Binder variants against a SnoaL-like domain

The target is a SnoaL-like domain from Streptococcus.

Target sequence: MTNLETLTLFFRAENQRDWKTCQKFLHTKIIWELHEQKVSIIHGIEDYLYKIQQAYRHNTVQFSRLHTFSTDENRIVTILKNDFSQLSCDIFEFENGLIVREYKYLL

Starting minibinder sequence: SSQELLNGVKLRFNVLKILREAIDKLPAKEKDRIESAKNAFLIVLDDFKKAAKKAKEEAPEVAEEVEKIKEEKEKVLKEVEEILERKRKA

Predicted complex (target, then binder):
Amino acid sequence: MTNLETLTLFFRAENQRDWKTCQKFLHTKIIWELHEQKVSIIHGIEDYLYKIQQAYRHNTVQFSRLHTFSTDENRIVTILKNDFSQLSCDIFEFENGLIVREYKYLL
Amino acid sequence: SSQELLNGVKLRFNVLKILREAIDKLPAKEKDRIESAKNAFLIVLDDFKKAAKKAKEEAPEVAEEVEKIKEEKEKVLKEVEEILERKRKA
């Protein structure tokens, strides 16, 4: 399964709030770097899953990919748009088919 | 706040630079991937322009710094145009 196919399934699971499926695609040592007004760095799969679940706890917000492309074998760049027309640039890095690093730039 | 508006402009400029480098790395034969990356760049470019306009209108105290960033963005835009032309010719 390609990294792009993995990311497609990960995003689908995220939109479905299927966190058990999301977990299958995450490296245990994942680093999530969130660039909003401030930069937050989240370490490890447990804190990743906690943070993302809290972000979605009381909402049904959906997102879709406007653009997605691989820059090399282990890095995918995406532009995402959500139901409130907010854009983000999300960059995913892979190790052995698992997401090991995510950068999110909330536009 | 004026700092938040300026940070928003800087953040979008940084994404434009990331997209420039991503486009540069794509093999010329991957025409569909290059087209998608170009369209992503254009979407962020439009968003940058809106953020820069808003920052200058709402926070005049950062207008000079925003204008400097706009000048640097023009260099990035020219580089992307040159990269895309090279890939088209290859």

All structures and outcomes here are computed predictions, untested by experiment.

1. After I18M and R33Q, the binder is predicted to lose affinity relative to the starting sequence, which remains the working design. Binder I18, on helix 1, originally rests against target I91 and Y105, while R33, on helix 2, grazes target F69 and S70. The variant has no reliable modelled placement, so its new contacts are unknown.

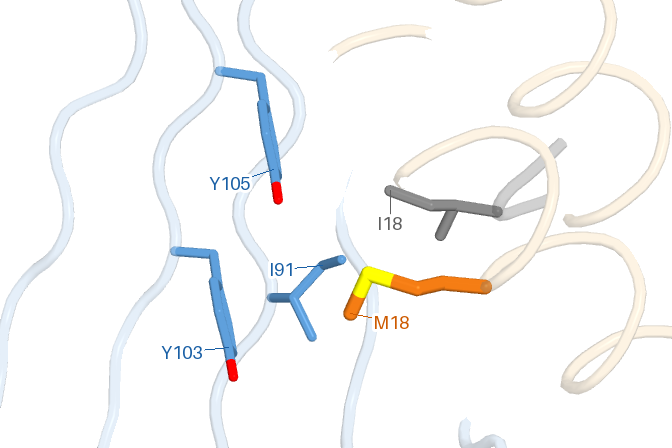
I18M near target I91, Y103 and Y105, with the old side chain gray, the new one orange and target residues blue. Throughout, dashed lines are the polar contacts of just the one model drawn; some don't hold up in repeat predictions, and the text doesn't count them.

2. Predicted affinity after K25T and I43M is reduced. The first edit removes a positive charge on helix 1 near target R75, and the second replaces a branched helix 2 side chain that meets target H67. Easing charge repulsion might seem helpful, but the pair leaves the binding geometry uncertain, and neither edit is kept.

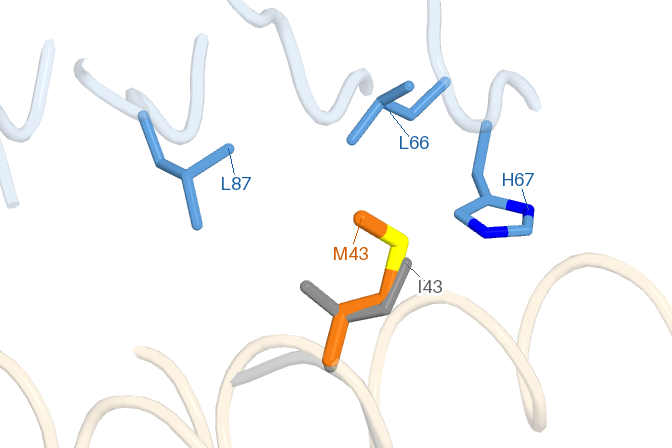
I43M, superimposed on the earlier pose, beside target L66, H67 and L87.

3. With V15L and A40E, the binder is expected to bind less tightly. V15 on helix 1 contacts target C89 and Y105, and A40 on helix 2 contacts target H67 and I79. No dependable complex emerges. Both edits add bulk against the target's strands, and glutamate may also bring a charge too near nonpolar I79.

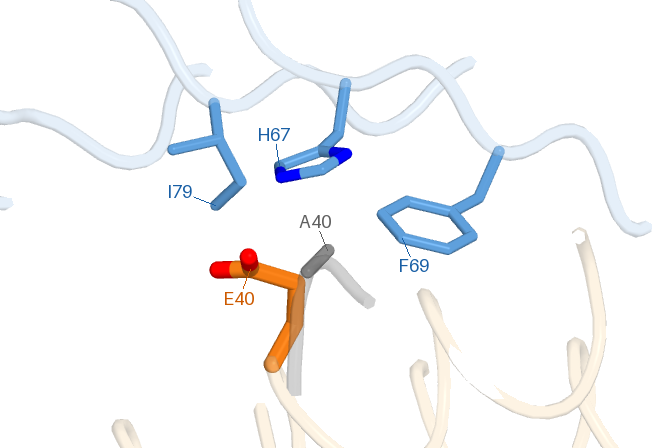
A40E with target H67, F69 and I79.

4. After V15W and A22S, the modelled binder shows a loss in affinity. On helix 1, a large indole replaces the valine facing target C89 and Y105, and a hydroxyl is added where alanine meets target F69. Crowding or misplaced polarity could be responsible, but the pose is too uncertain to tell.

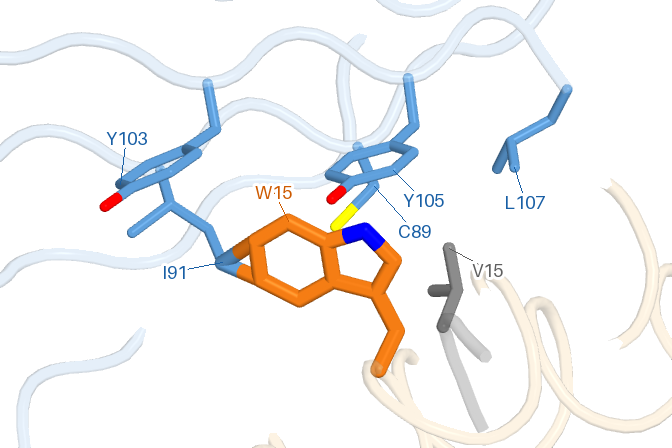
V15W among target C89, I91, Y103, Y105 and L107.

5. Computed affinity after L11Y is reduced. Binder L11, on helix 1, lies against target H35 and Y105, whereas the tyrosine design cannot be placed with confidence. This edit stands alone, so the loss belongs to it, perhaps because a longer, rigid ring fits poorly beside those two target rings.

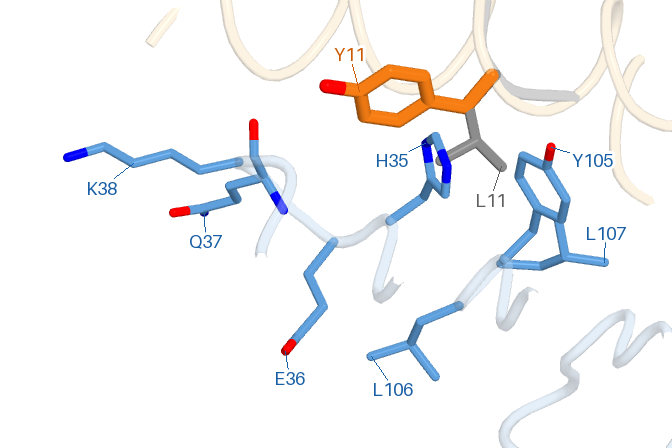
L11Y, overlaid on the earlier pose, with target H35 through K38 and Y105 through L107.

6. With E4S and A22H, weaker binding is expected. Serine shortens the helix 1 side chain that reaches target Q37, and histidine puts a polar ring where alanine touches target F69. With no trustworthy new contacts to inspect, the two effects cannot be separated.

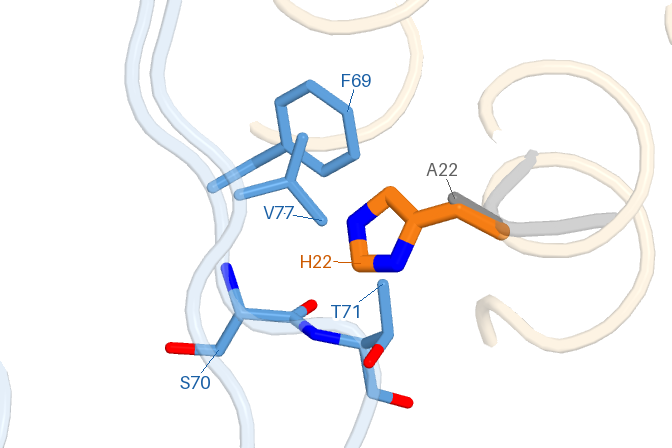
A22H, superimposed on the earlier pose, near target F69, S70, T71 and V77.

7. After A22E and I43V, the binder shows a large predicted gain in affinity, and this becomes the working design. Where A22 meets only target F69, E22 lies along F69, T71 and V77, hydrogen bonds to T71 and forms a salt bridge with R75. Glutamate seems to suit this mixed patch, offering methylenes to its nonpolar part and a carboxylate to its polar part. Binder V43, though smaller than isoleucine, keeps target H67 and adds L66 and I79.

Elsewhere, binder E4 and N7 gain hydrogen bonds to target Q37, and binder L26 reaches target T71, while binder I18 and A40 lose target I91 and H67, respectively. Neither edit can take sole credit.

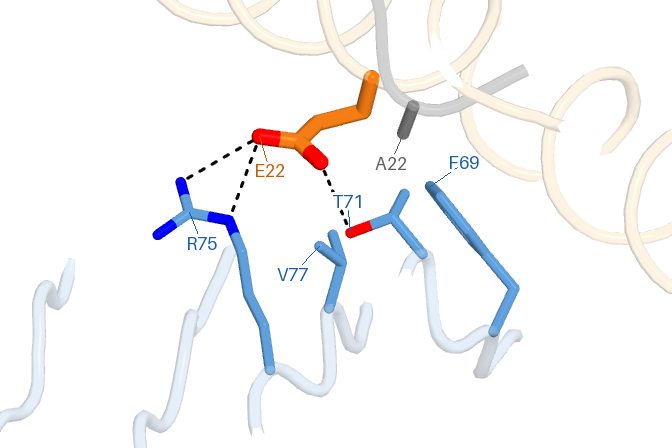
A22E with target F69, T71, R75 and V77.

8. Predicted affinity after S2G and S36A is improved, and both edits are carried forward. Binder position 2, at the start of helix 1, has no steady target contact either way. Position 36, on helix 2, only skims target H67, T68 and F69 before and after. The contacts do not explain the gain, though alanine generally favors a helix more than serine does.

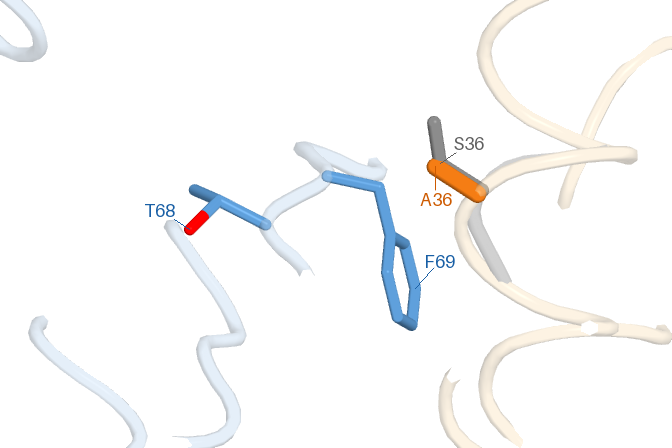
S36A beside target T68 and F69.

9. With R33E, the binder is expected to bind more tightly, and the edit joins the working design. By this stage, binder R33 hydrogen bonds to the backbone of target S70. Glutamate also bonds to that backbone and additionally leans against target F69. The shorter side chain may fit this strand more closely, gaining nonpolar contact without giving up a polar one.

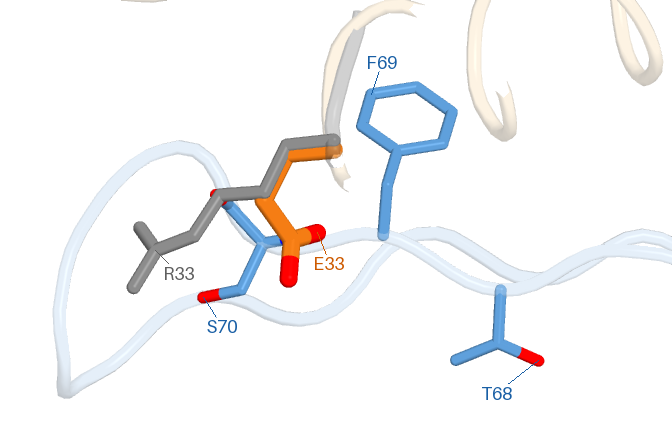
R33E with target T68, F69 and S70.

10. After N7T and R12W, a large loss in affinity is predicted relative to the working design. On helix 1, N7 hydrogen bonds to target Q37 and R12 lies against target L107, both in target loops. The variant finds no convincing pose. Threonine may be too short for that bond, or tryptophan too broad for the space.

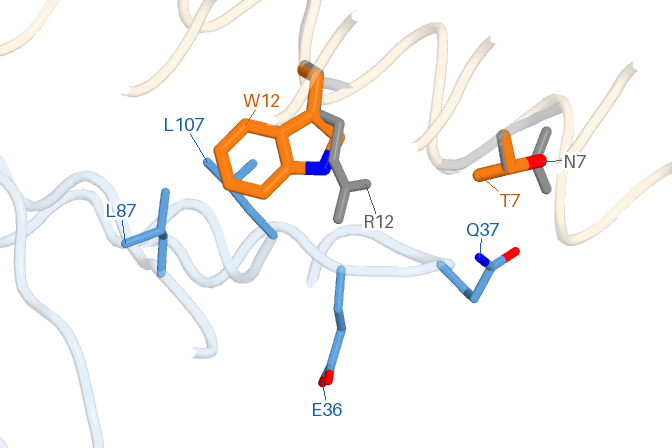
R12W and N7T, overlaid on the earlier pose, near target E36, Q37, L87 and L107.

11. Modelled affinity after A37Y is sharply reduced. The methyl group of binder A37, on helix 2, sits against target F69, and with tyrosine there the complex is no longer well defined. A likely reading is that the helix approaches F69 too closely to admit another ring comfortably.

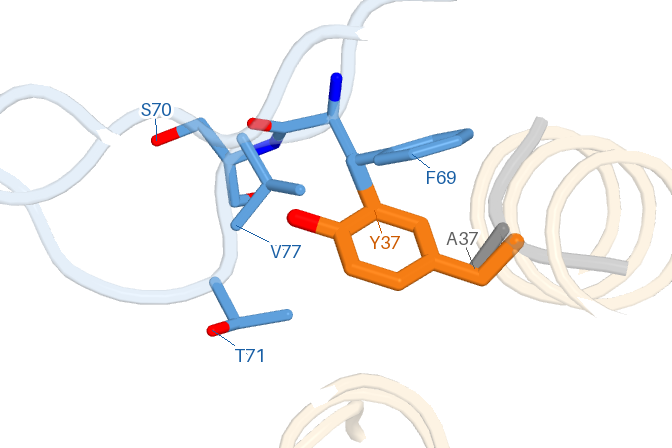
A37Y near target F69, S70, T71 and V77.

12. With E22M and E33M, the binder is expected to bind far less tightly. It adopts a different pose, with M22 against target H67, F69, V77 and I79, and M33 against target L66 and H67. The hydrogen bonds to target T71 and S70 and the salt bridge with R75 are gone. Those polar links may set the binder's position in a way nonpolar contact cannot.

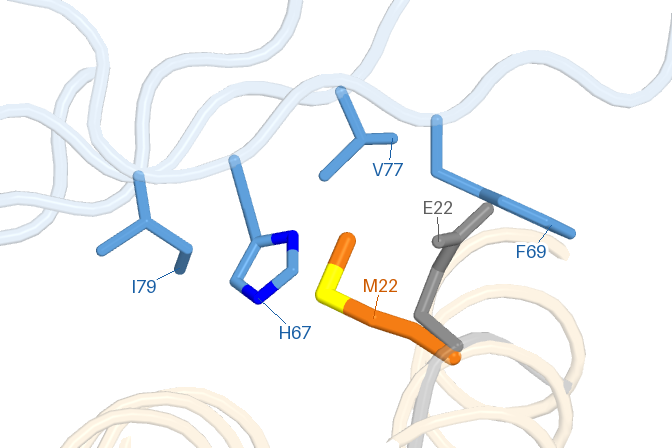
E22M, with the old binder laid onto the new pose, beside target H67, F69, V77 and I79.

13. After D47V, predicted affinity is about level with the working design, which stays as it is. This helix 2 position trades contact with target L87 for L107. Binder R12 gains a hydrogen bond to the target L107 backbone, but binder L11 loses L107, and V43 loses target L66 and H67. The gains and losses may roughly cancel.

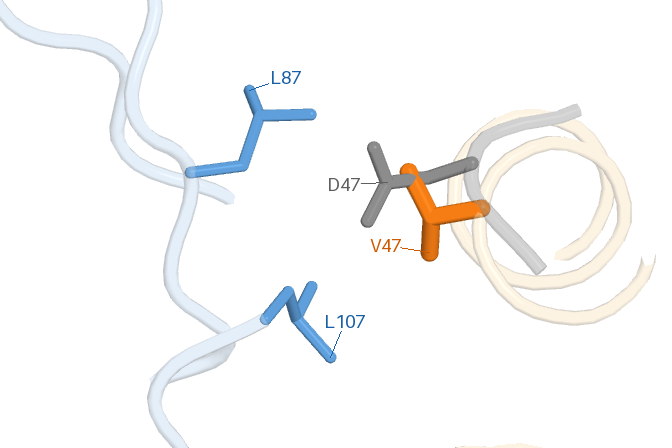
D47V with target L87 and L107.

14. Computed affinity after E22K and V43I is greatly reduced, and no reliable pose remains. Lysine puts a positive charge where glutamate pairs with target R75, so repulsion is plausible. Isoleucine also restores bulk where valine meets target L66, H67 and I79, and may share the blame.

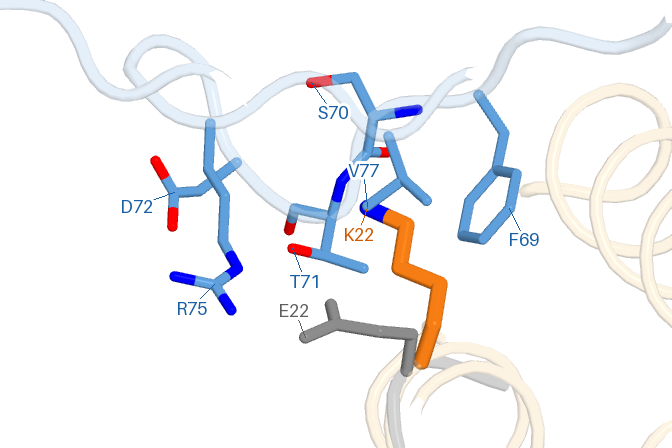
E22K, superimposed on the earlier pose, near target F69 through D72, R75 and V77.

15. With A36H, the binder is expected to bind about as tightly, and alanine is retained. Histidine, like alanine, only brushes target H67, T68 and F69, while binder A40 picks up a contact with F69. Binder position 36 appears to sit at the rim, with room for a ring that its neighbor 37 lacks.

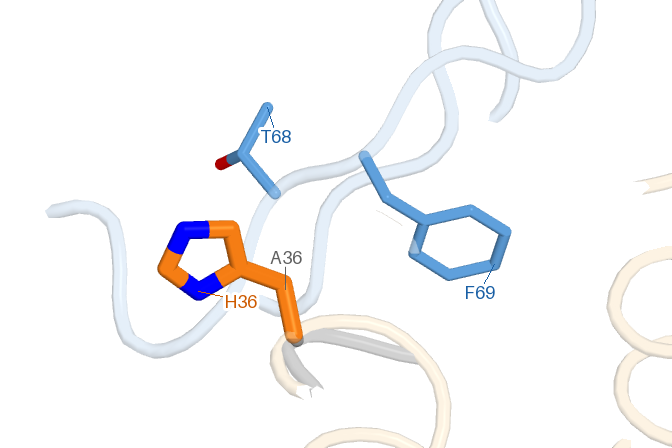
A36H beside target T68 and F69.

16. After L11N and V43I, the binder shows a large predicted loss in affinity. Binder L11 nestles among target H35, E36, Y105 and L107, whereas polar asparagine makes only glancing contacts and misses Y105. Isoleucine merely skims target L66, H67, I79 and L87, the first three of which valine contacts fully. Binder E4 also loses its backbone hydrogen bond with target Q37. Both helices seem to loosen, so either edit could matter.

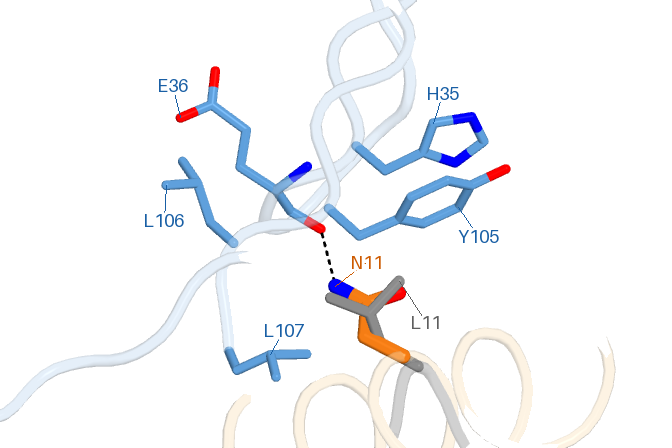
L11N among target H35, E36, Y105, L106 and L107.

17. Predicted affinity after L26V and A37W is reduced. In the binder's loop, L26 touches target F69 and T71, but the shorter valine reaches only T71. W37 still meets target F69, while binder E22 loses its hydrogen bond to T71. Less cover from the loop, extra bulk on helix 2, or both may disturb this patch.

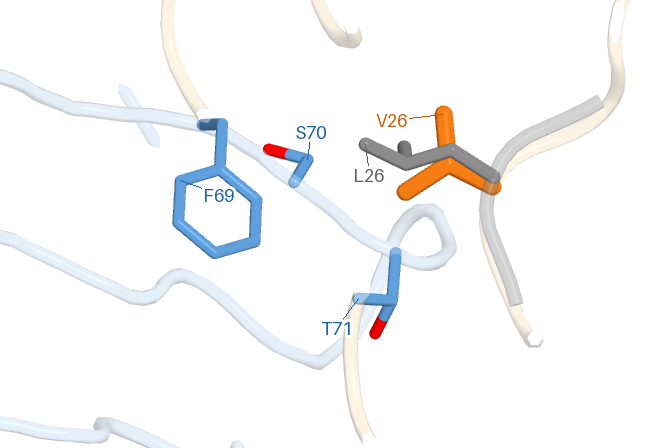
L26V with target F69, S70 and T71.

18. With R12M and V44E, much weaker binding is expected. Binder R12 and V44 contact target L107 from helices 1 and 2, and the variant cannot be positioned reliably. A carboxylate beside that leucine would probably be costly to shield from water, although losing arginine may also contribute.

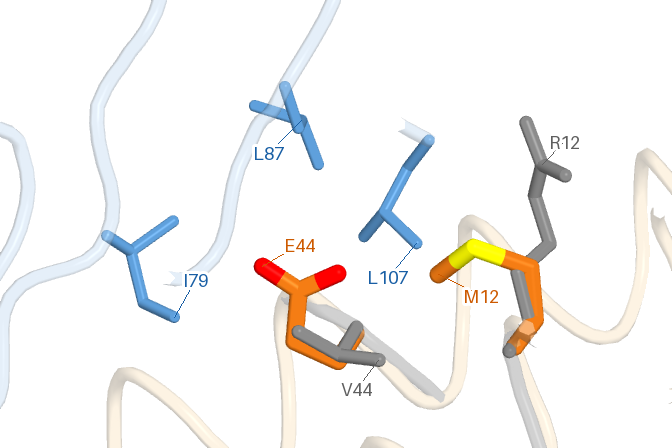
V44E and R12M, overlaid on the earlier pose, near target I79, L87 and L107.

19. After E22A and A37L, modelled affinity falls far below that of the working design. Both positions leave target F69 as the binder shifts, A22 landing on target L107 and L37 on target Y105. Removing glutamate's links to target T71 and R75 while enlarging position 37 plausibly undermines the earlier arrangement.

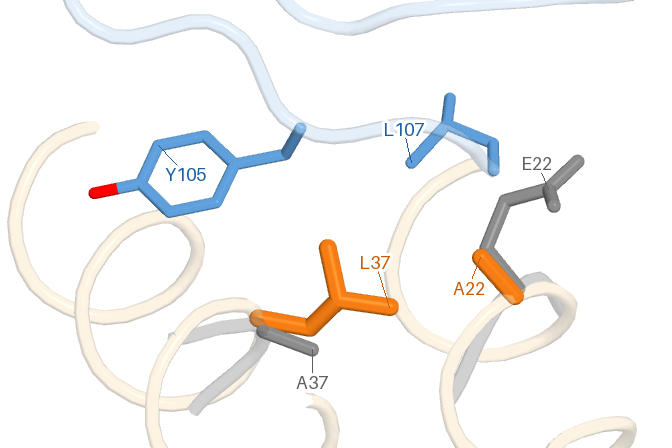
E22A and A37L, with the old binder laid onto the new pose, beside target Y105 and L107.

The best design overall is design 9, which carries S2G, A22E, R33E, S36A and I43V. It has a confidently modelled interface and is predicted to bind far more tightly than the start.

Final sequence: SGQELLNGVKLRFNVLKILREEIDKLPAKEKDEIEAAKNAFLVVLDDFKKAAKKAKEEAPEVAEEVEKIKEEKEKVLKEVEEILERKRKA

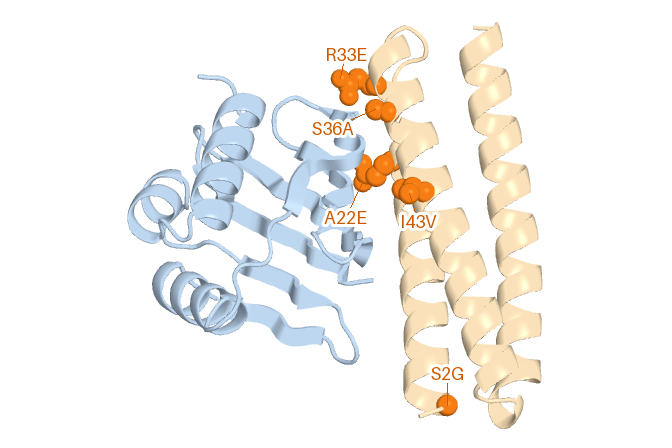
The whole final complex, with the target pale blue, the binder pale orange and side chains that differ from the start as orange spheres.

The predictions favor a binder that surrounds target F69 with close nonpolar contacts and adds polar links beside it. Binder L19, E22, L26, E33 and A37 all meet that residue. Glutamate is preferred at binder position 22, where it reaches target T71 and R75, although every edit there comes paired with another. Glutamate at 33, by the target S70 backbone, and a small side chain at 37 each have support from a single edit.

Across the rest of the site, the predictions favor moderately sized aliphatic side chains: binder L11, V15 and I18 against target Y105, A40 and V43 against target I79, and V44 against target L107. The favored design also keeps binder R12 beside L107, and E4 and N7 for hydrogen bonds to target Q37. Binder positions 36 and 47 appear more tolerant.

The clearest edits to avoid are tyrosine at binder positions 11 and 37. Paired edits also argue, less directly, against replacing E22, making position 11 polar, enlarging 15, 37 or 43, and placing a negative charge at 40 or 44.